User: The target is an ANR family transcriptional regulator from Serratia: MKNIPYSEATQRAIQHEKAEEFGQAATFWRIAESFAVKPVNQDWAATRAELCEKRHSLTERRALLQESASERAKEAAKTKAKKKMAEALQSHMNKSTSEEA

The starting binder is a nanobody: QVQLQESGGGLVQPGGSLTLSCAASGYTSSIYVVGWFRQAPGKENEGVAAISIRDGLTTYADSVKGRFTISRDNAKDTVYLRMNSLKPEDTAIYYCASLTRVGRRGRHVKYWGQGTQVTVSS

Computed backbone of the complex, before any changes:
């Protein structure tokens, strides 16, 4: 084991990747990339980091989309309630207007 | 373009302490990782410690764990290596390096400082 800081960083990155903690995995892959001496090791760590960054971004996007869908559902319910109330009010006002003579 | 300048090297007795500084300038917002490396005469360049700028996570070589601490200040443009319990085998030129994004989707590039000499001797 000749490049122990590289090996330590890759081991940490793999552990986080297995735990599906892709943000932390990407961080340790970037640390491994910075320690790498051999170009093949640097390229490998950079590739793994990029993949983990993309997977982390997708996880965050999914959470945001779920939150946005929930907010849209709440807003749609509020709009429907407001429209129903507005229609009832308009019907009442129309009746009042037609009774004026 | 990132420029790195190390400082804080010097001569110290075994068991002593030094703190190295790595000041970054230029496009510092593109820096992902700052690491410290060292090279002793006749030996290969060796990674010592690294810190992720984004989340502060760190990694150390086994030979320095418990003795060295990498950190950054609140300004985030300077990274430190606090070295305690120094041994003669820690004698080396110490370099800081940044792993920095180049271009929008380009590969990362390492930028190197000029180095600072640390000598541990009686």

How does it sit on the target?

Reply: All structures and outcomes here are computed predictions of the interface, not measurements. Numbering is sequential along each chain, not by an antibody scheme.

The nanobody mainly covers the target helix containing Thr27 through Phe35. From CDR1, Tyr32 and Val33 meet target Arg30. In CDR2, Asp55 hydrogen-bonds to target Thr27, Leu57 lies alongside, and Ala50 and Thr59 join framework Phe37 around target Phe35. CDR3 contributes Leu99, His108 and Lys110, while framework Lys65 forms a salt bridge with target Glu8.

User: What does Leu57Ile/Leu99Phe/His108Arg do?

Reply: It ranks lower than the start, which remains the parent, meaning the best design so far. Originally, Leu57 contacts target Thr27 and Phe28, Leu99 rests against target Arg30, Glu33 and Ser34, and His108 hydrogen-bonds to that arginine. The variant has no reliable placement, and no single change can be blamed.

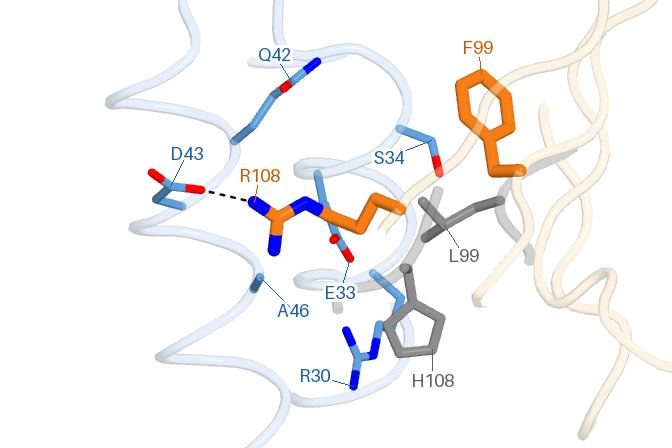
His108Arg and Leu99Phe near target Arg30, Glu33 and Ser34, with old side chains gray, new ones orange and target residues blue. Throughout, dashed lines are the polar contacts of just the one model drawn; the text goes by what most predictions agree on, which may be fewer bonds.

User: And Leu99Val/Arg107Lys/His108Leu?

Reply: This scores far below the parent. Valine shortens the side chain at 99, and leucine cannot make His108's hydrogen bond to target Arg30; Arg107 has no steady contact to lose. Those losses may matter, but the variant's pose is too uncertain to tell.

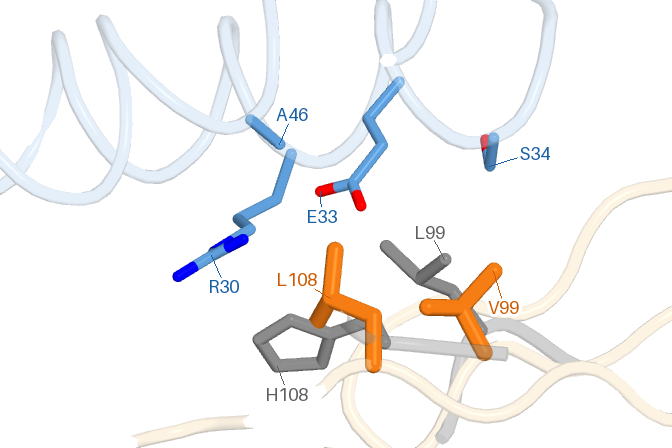
His108Leu and Leu99Val, laid onto the parent's pose, near target Arg30, Glu33 and Ser34.

User: What about Leu57Val?

Reply: It ranks higher and becomes the parent. Valine keeps leucine's contacts with target Thr27 and Phe28. Elsewhere, binder Thr59 gains contact with target Ile31, while binder Asp62 leaves target Ile4. A shorter hydrophobic side chain may let CDR2 settle better against the helix.

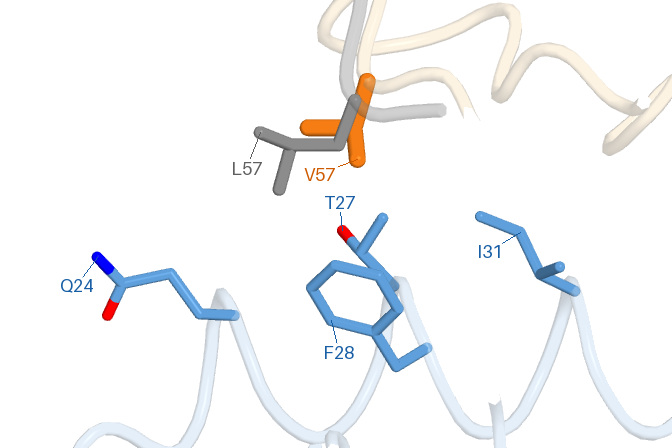
Leu57Val beside target Thr27, Phe28 and Ile31.

User: How does Tyr32Gly/Thr59Arg/Lys110Asn fare?

Reply: The calculation strongly disfavors it. In the parent, Tyr32 leans on target Arg30, Thr59 meets target Ile31 and Phe35, and Lys110 hydrogen-bonds to the target backbone at Ser34 and Ala36. Removing a ring, putting charge against a hydrophobic patch and shortening a hydrogen-bond donor could each hurt, but no dependable pose emerges.

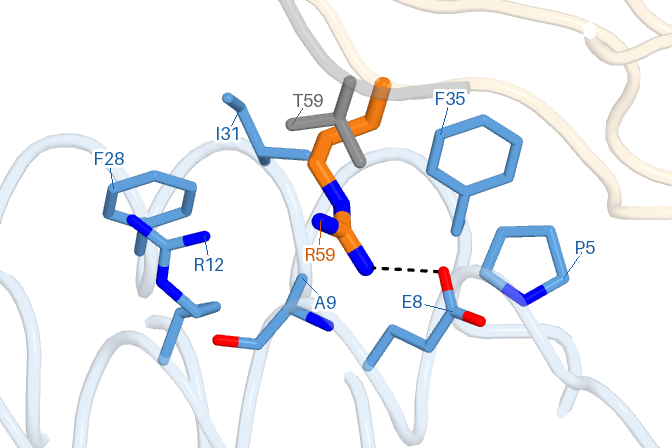
Thr59Arg near target Glu8, Phe28, Ile31 and Phe35.

User: And Tyr32Trp/Asp55Asn/Leu99Asp?

Reply: It ranks far lower. The changes affect Tyr32's contact with target Arg30, Asp55's hydrogen bond to target Thr27 and Leu99's packing along the helix. Aspartate at 99 might be repelled by target Glu33, though its effect is not isolated and the new contacts are unresolved.

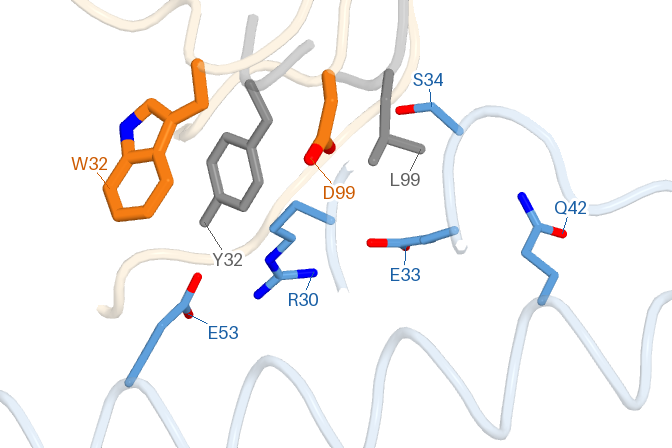
Leu99Asp and Tyr32Trp near target Arg30, Glu33 and Glu53.

User: What happens with Val33Tyr?

Reply: The variant scores far below the parent. Valine fits against target Arg30, Ile31 and Ser34, whereas tyrosine meets target Thr27 and Arg30 and hydrogen-bonds to Glu53. The nanobody shifts, gaining some contacts but separating its Ala50 from target Phe35 and its Asp55 from target Thr27. The ring seems too large for this site.

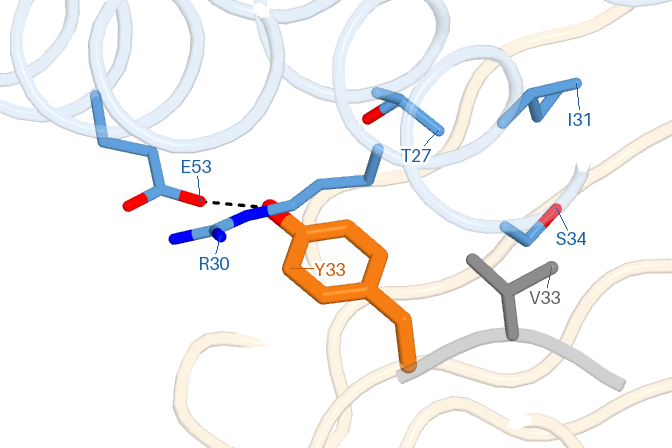
Val33Tyr among target Thr27, Arg30, Ile31, Ser34 and Glu53.

User: And Tyr32Arg?

Reply: This change is favored and carried forward. Where tyrosine rests against target Arg30, arginine forms a salt bridge with target Glu53, and binder Ala61 picks up contact with target Pro5. The new positive charge lies near target Arg30, but pairing with the glutamate apparently outweighs that repulsion.

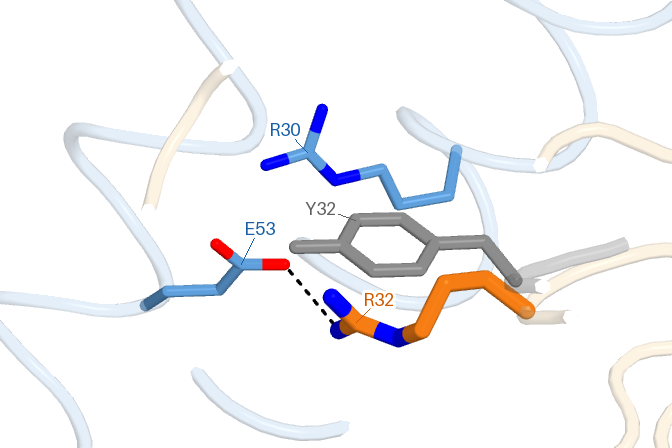
Tyr32Arg with target Arg30 and Glu53.

User: What does Arg105Tyr do?

Reply: It ranks about level, so the parent stays. Arginine only grazes target Glu50, and tyrosine finds no steady partner, suggesting a peripheral position. Binder Ala61 loses target Pro5 at no evident cost.

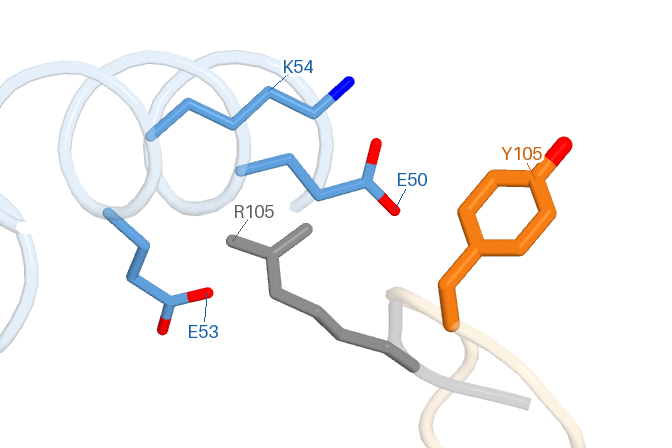
Arg105Tyr near target Glu50, Glu53 and Lys54.

User: How about Ala50Ile?

Reply: It is strongly disfavored. Alanine's methyl group sits directly against target Phe35, and with isoleucine the nanobody cannot be placed reliably. There is probably too little room for a larger side chain, even a hydrophobic one.

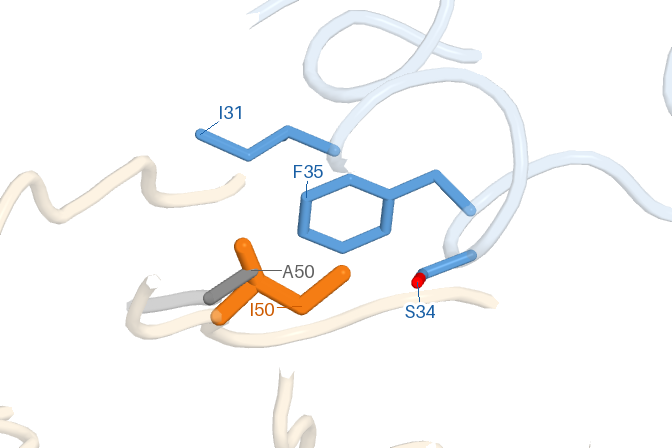
Ala50Ile beside target Ile31, Ser34 and Phe35.

User: And Val109Ile?

Reply: The ranking is essentially unchanged, and valine stays. Neither side chain makes lasting contact with the target, which may be why the extra carbon matters so little.

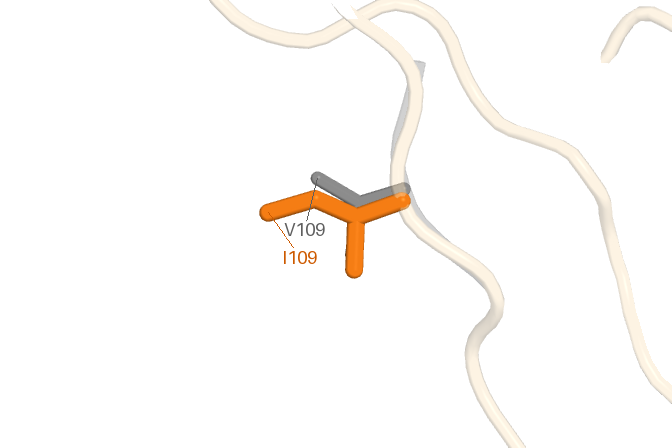
Val109Ile, with no target residue close enough to draw.

User: What does Val33Tyr do now that the parent carries Arg32?

Reply: It again ranks far lower. Tyrosine keeps valine's contacts with target Arg30 and Ile31 but trades Ser34 for Thr27. The pose moves: binder Gly106 gains a backbone hydrogen bond to target Arg30, while binder Asp55 loses its packing against target Thr27. A shift in both backgrounds supports the idea that position 33 needs a compact residue.

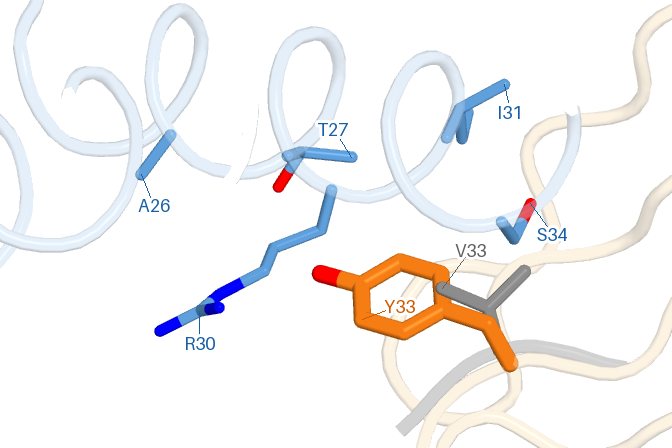
Val33Tyr among target Thr27, Arg30, Ile31 and Ser34.

User: What about Gly106Asn?

Reply: It scores about the same as the parent and is not kept. Glycine just brushes target Arg30 and Glu50; asparagine hydrogen-bonds to target Arg30 and Glu53 and lies against Glu50, while binder Ala61 loses target Pro5. The contacts do not explain why the added bonds bring no gain.

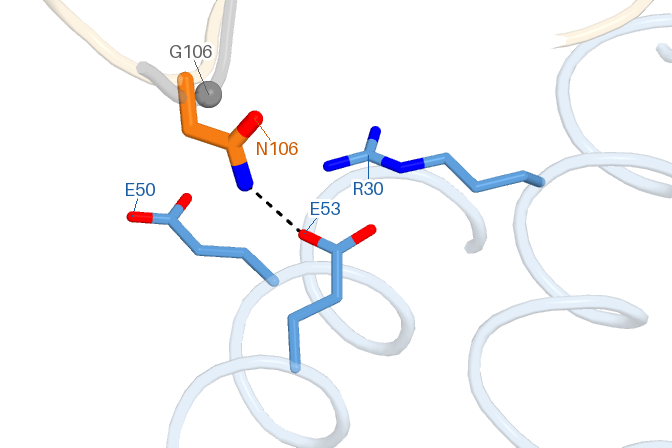
Gly106Asn with target Arg30, Glu50 and Glu53.

User: And Gly35Val/Thr59Ser/His108Tyr?

Reply: This scores above the parent, and all three changes carry forward. Binder Val35 reaches target Ser34 and Phe35, where glycine has no steady contact. Ser59 keeps target Phe35 but loses Ile31, and Tyr108 rests on target Arg30 without histidine's hydrogen bond. Binder Arg32 also settles against that arginine, while Asp55 and Ala61 lose their packing against target Thr27 and Pro5, respectively. Valine may fill a gap, but the credit cannot be assigned to one change.

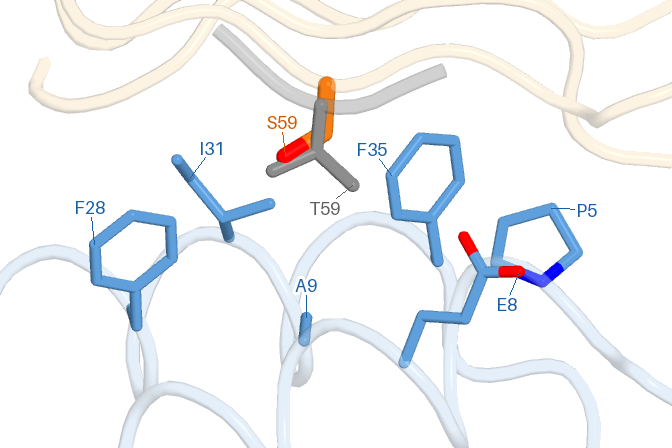
Thr59Ser near target Glu8, Ile31 and Phe35.

User: How does Val109Thr fare?

Reply: It is neither favored nor disfavored, so the parent stands. Threonine is polar and similar in shape to valine, and neither engages the target steadily.

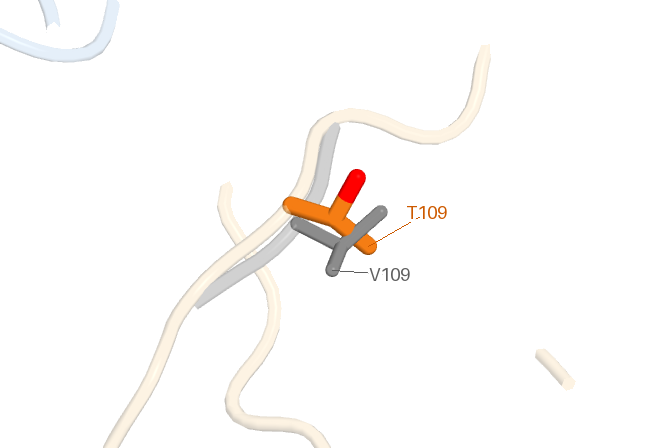
Val109Thr, with no target residue within drawing range.

User: What about Tyr108Arg?

Reply: It ranks far below the parent. Tyrosine lies against target Arg30, whereas arginine contacts target Ala46 and forms salt bridges with target Glu33, Asp43 and Glu50. The nanobody moves, its Val33 losing target Ile31 and its Ser59 losing target Phe35. The acidic residues may draw it away from its hydrophobic seat.

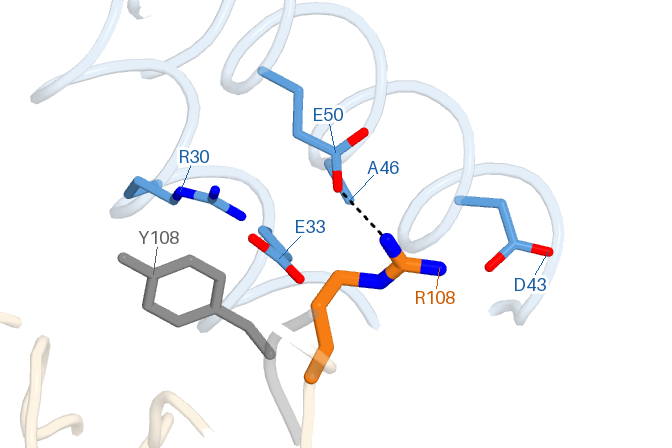
Tyr108Arg among target Arg30, Glu33, Asp43 and Glu50.

User: And Ser59Thr?

Reply: The reversal scores about level, and serine stays. Both residues touch target Phe35. This suggests that the earlier triple change owes its gain to Gly35Val, His108Tyr or both.

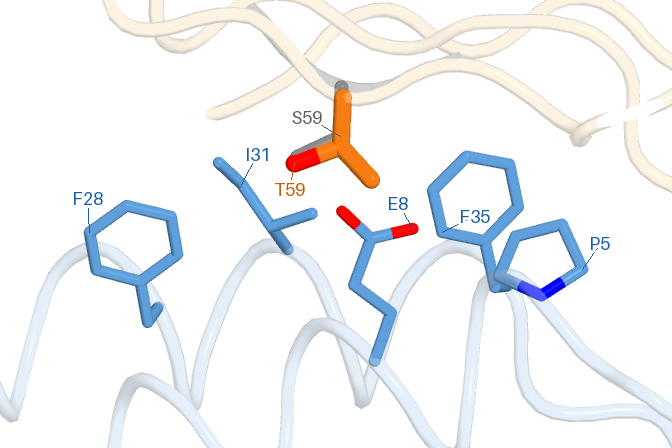
Ser59Thr near target Phe28, Ile31 and Phe35.

User: What does Val35Phe/Ser59Lys/Tyr108Arg do?

Reply: The calculation heavily disfavors it. In the parent, binder Val35 and Ser59 both meet target Phe35, and Tyr108 meets target Arg30; the variant gives no trustworthy arrangement. Crowding around the target's phenylalanine is plausible, but Tyr108Arg is very costly alone, so the other changes cannot be judged separately.

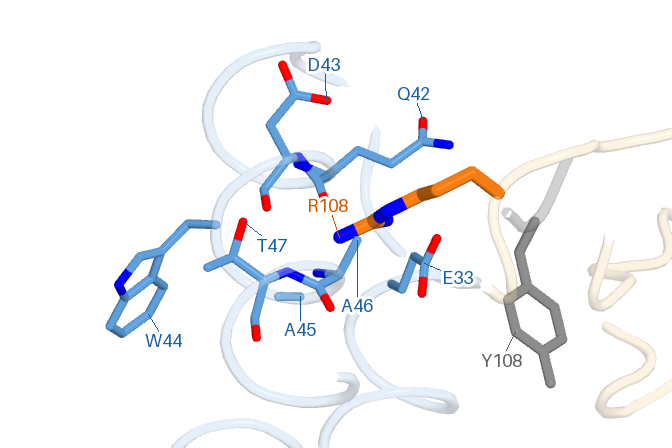
Tyr108Arg, laid onto the parent's pose, near target Glu33, Asp43 and Ala46.

User: And Ser52Ile?

Reply: It scores far below the parent. Serine only skims target Thr27 and Ile31, yet isoleucine leaves the pose uncertain. Such light contact does not explain so large a drop; the bulkier residue may crowd the helix or disturb CDR2.

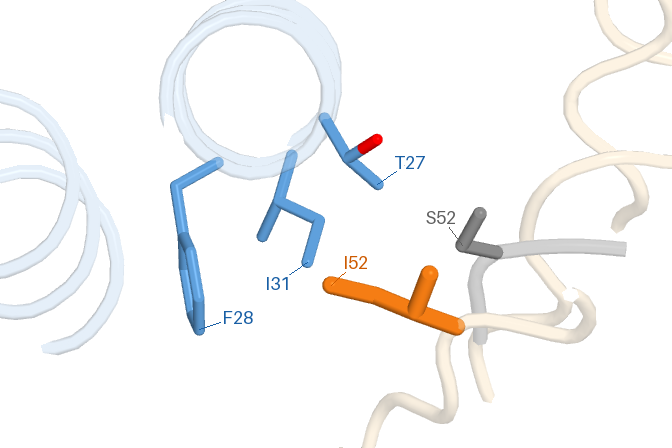
Ser52Ile beside target Thr27, Phe28 and Ile31.

User: Which design comes out best overall?

Reply: The one carrying Tyr32Arg/Gly35Val/Leu57Val/Thr59Ser/His108Tyr ranks far higher than the start, and its interface is predicted with confidence.

Its sequence is: QVQLQESGGGLVQPGGSLTLSCAASGYTSSIRVVVWFRQAPGKENEGVAAISIRDGVTSYADSVKGRFTISRDNAKDTVYLRMNSLKPEDTAIYYCASLTRVGRRGRYVKYWGQGTQVTVSS

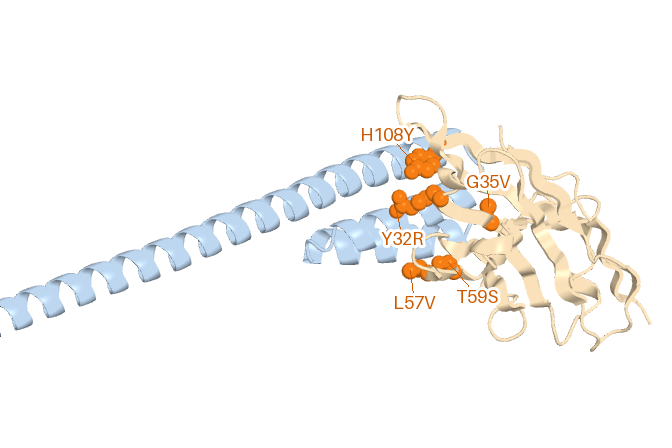
The whole final complex, with the target pale blue, the binder pale orange and side chains that differ from the start as orange spheres.

User: What does this target want from a binder?

Reply: The predictions favor compact side chains against the target helix from Thr27 to Phe35. On the binder, that means valine at 33 and 57, probably valine at 35, alanine at 50, serine at 52, and serine or threonine at 59.

Around that center, they favor Arg32 pairing with target Glu53 and accommodate Tyr108 against target Arg30. The best design also retains hydrophobic contacts from its Phe37 and Leu99, hydrogen bonds from Asp55 and Lys110, and Lys65's salt bridge, although no variant tests these individually. Binder positions 105, 106 and 109 tolerate the changes tried without benefiting.

The calculation argues against added bulk at binder positions 33, 50 and 52, and against arginine at 108. New hydrogen bonds and salt bridges are not expected to help when they come at the expense of the close fit around target Ile31 and Phe35.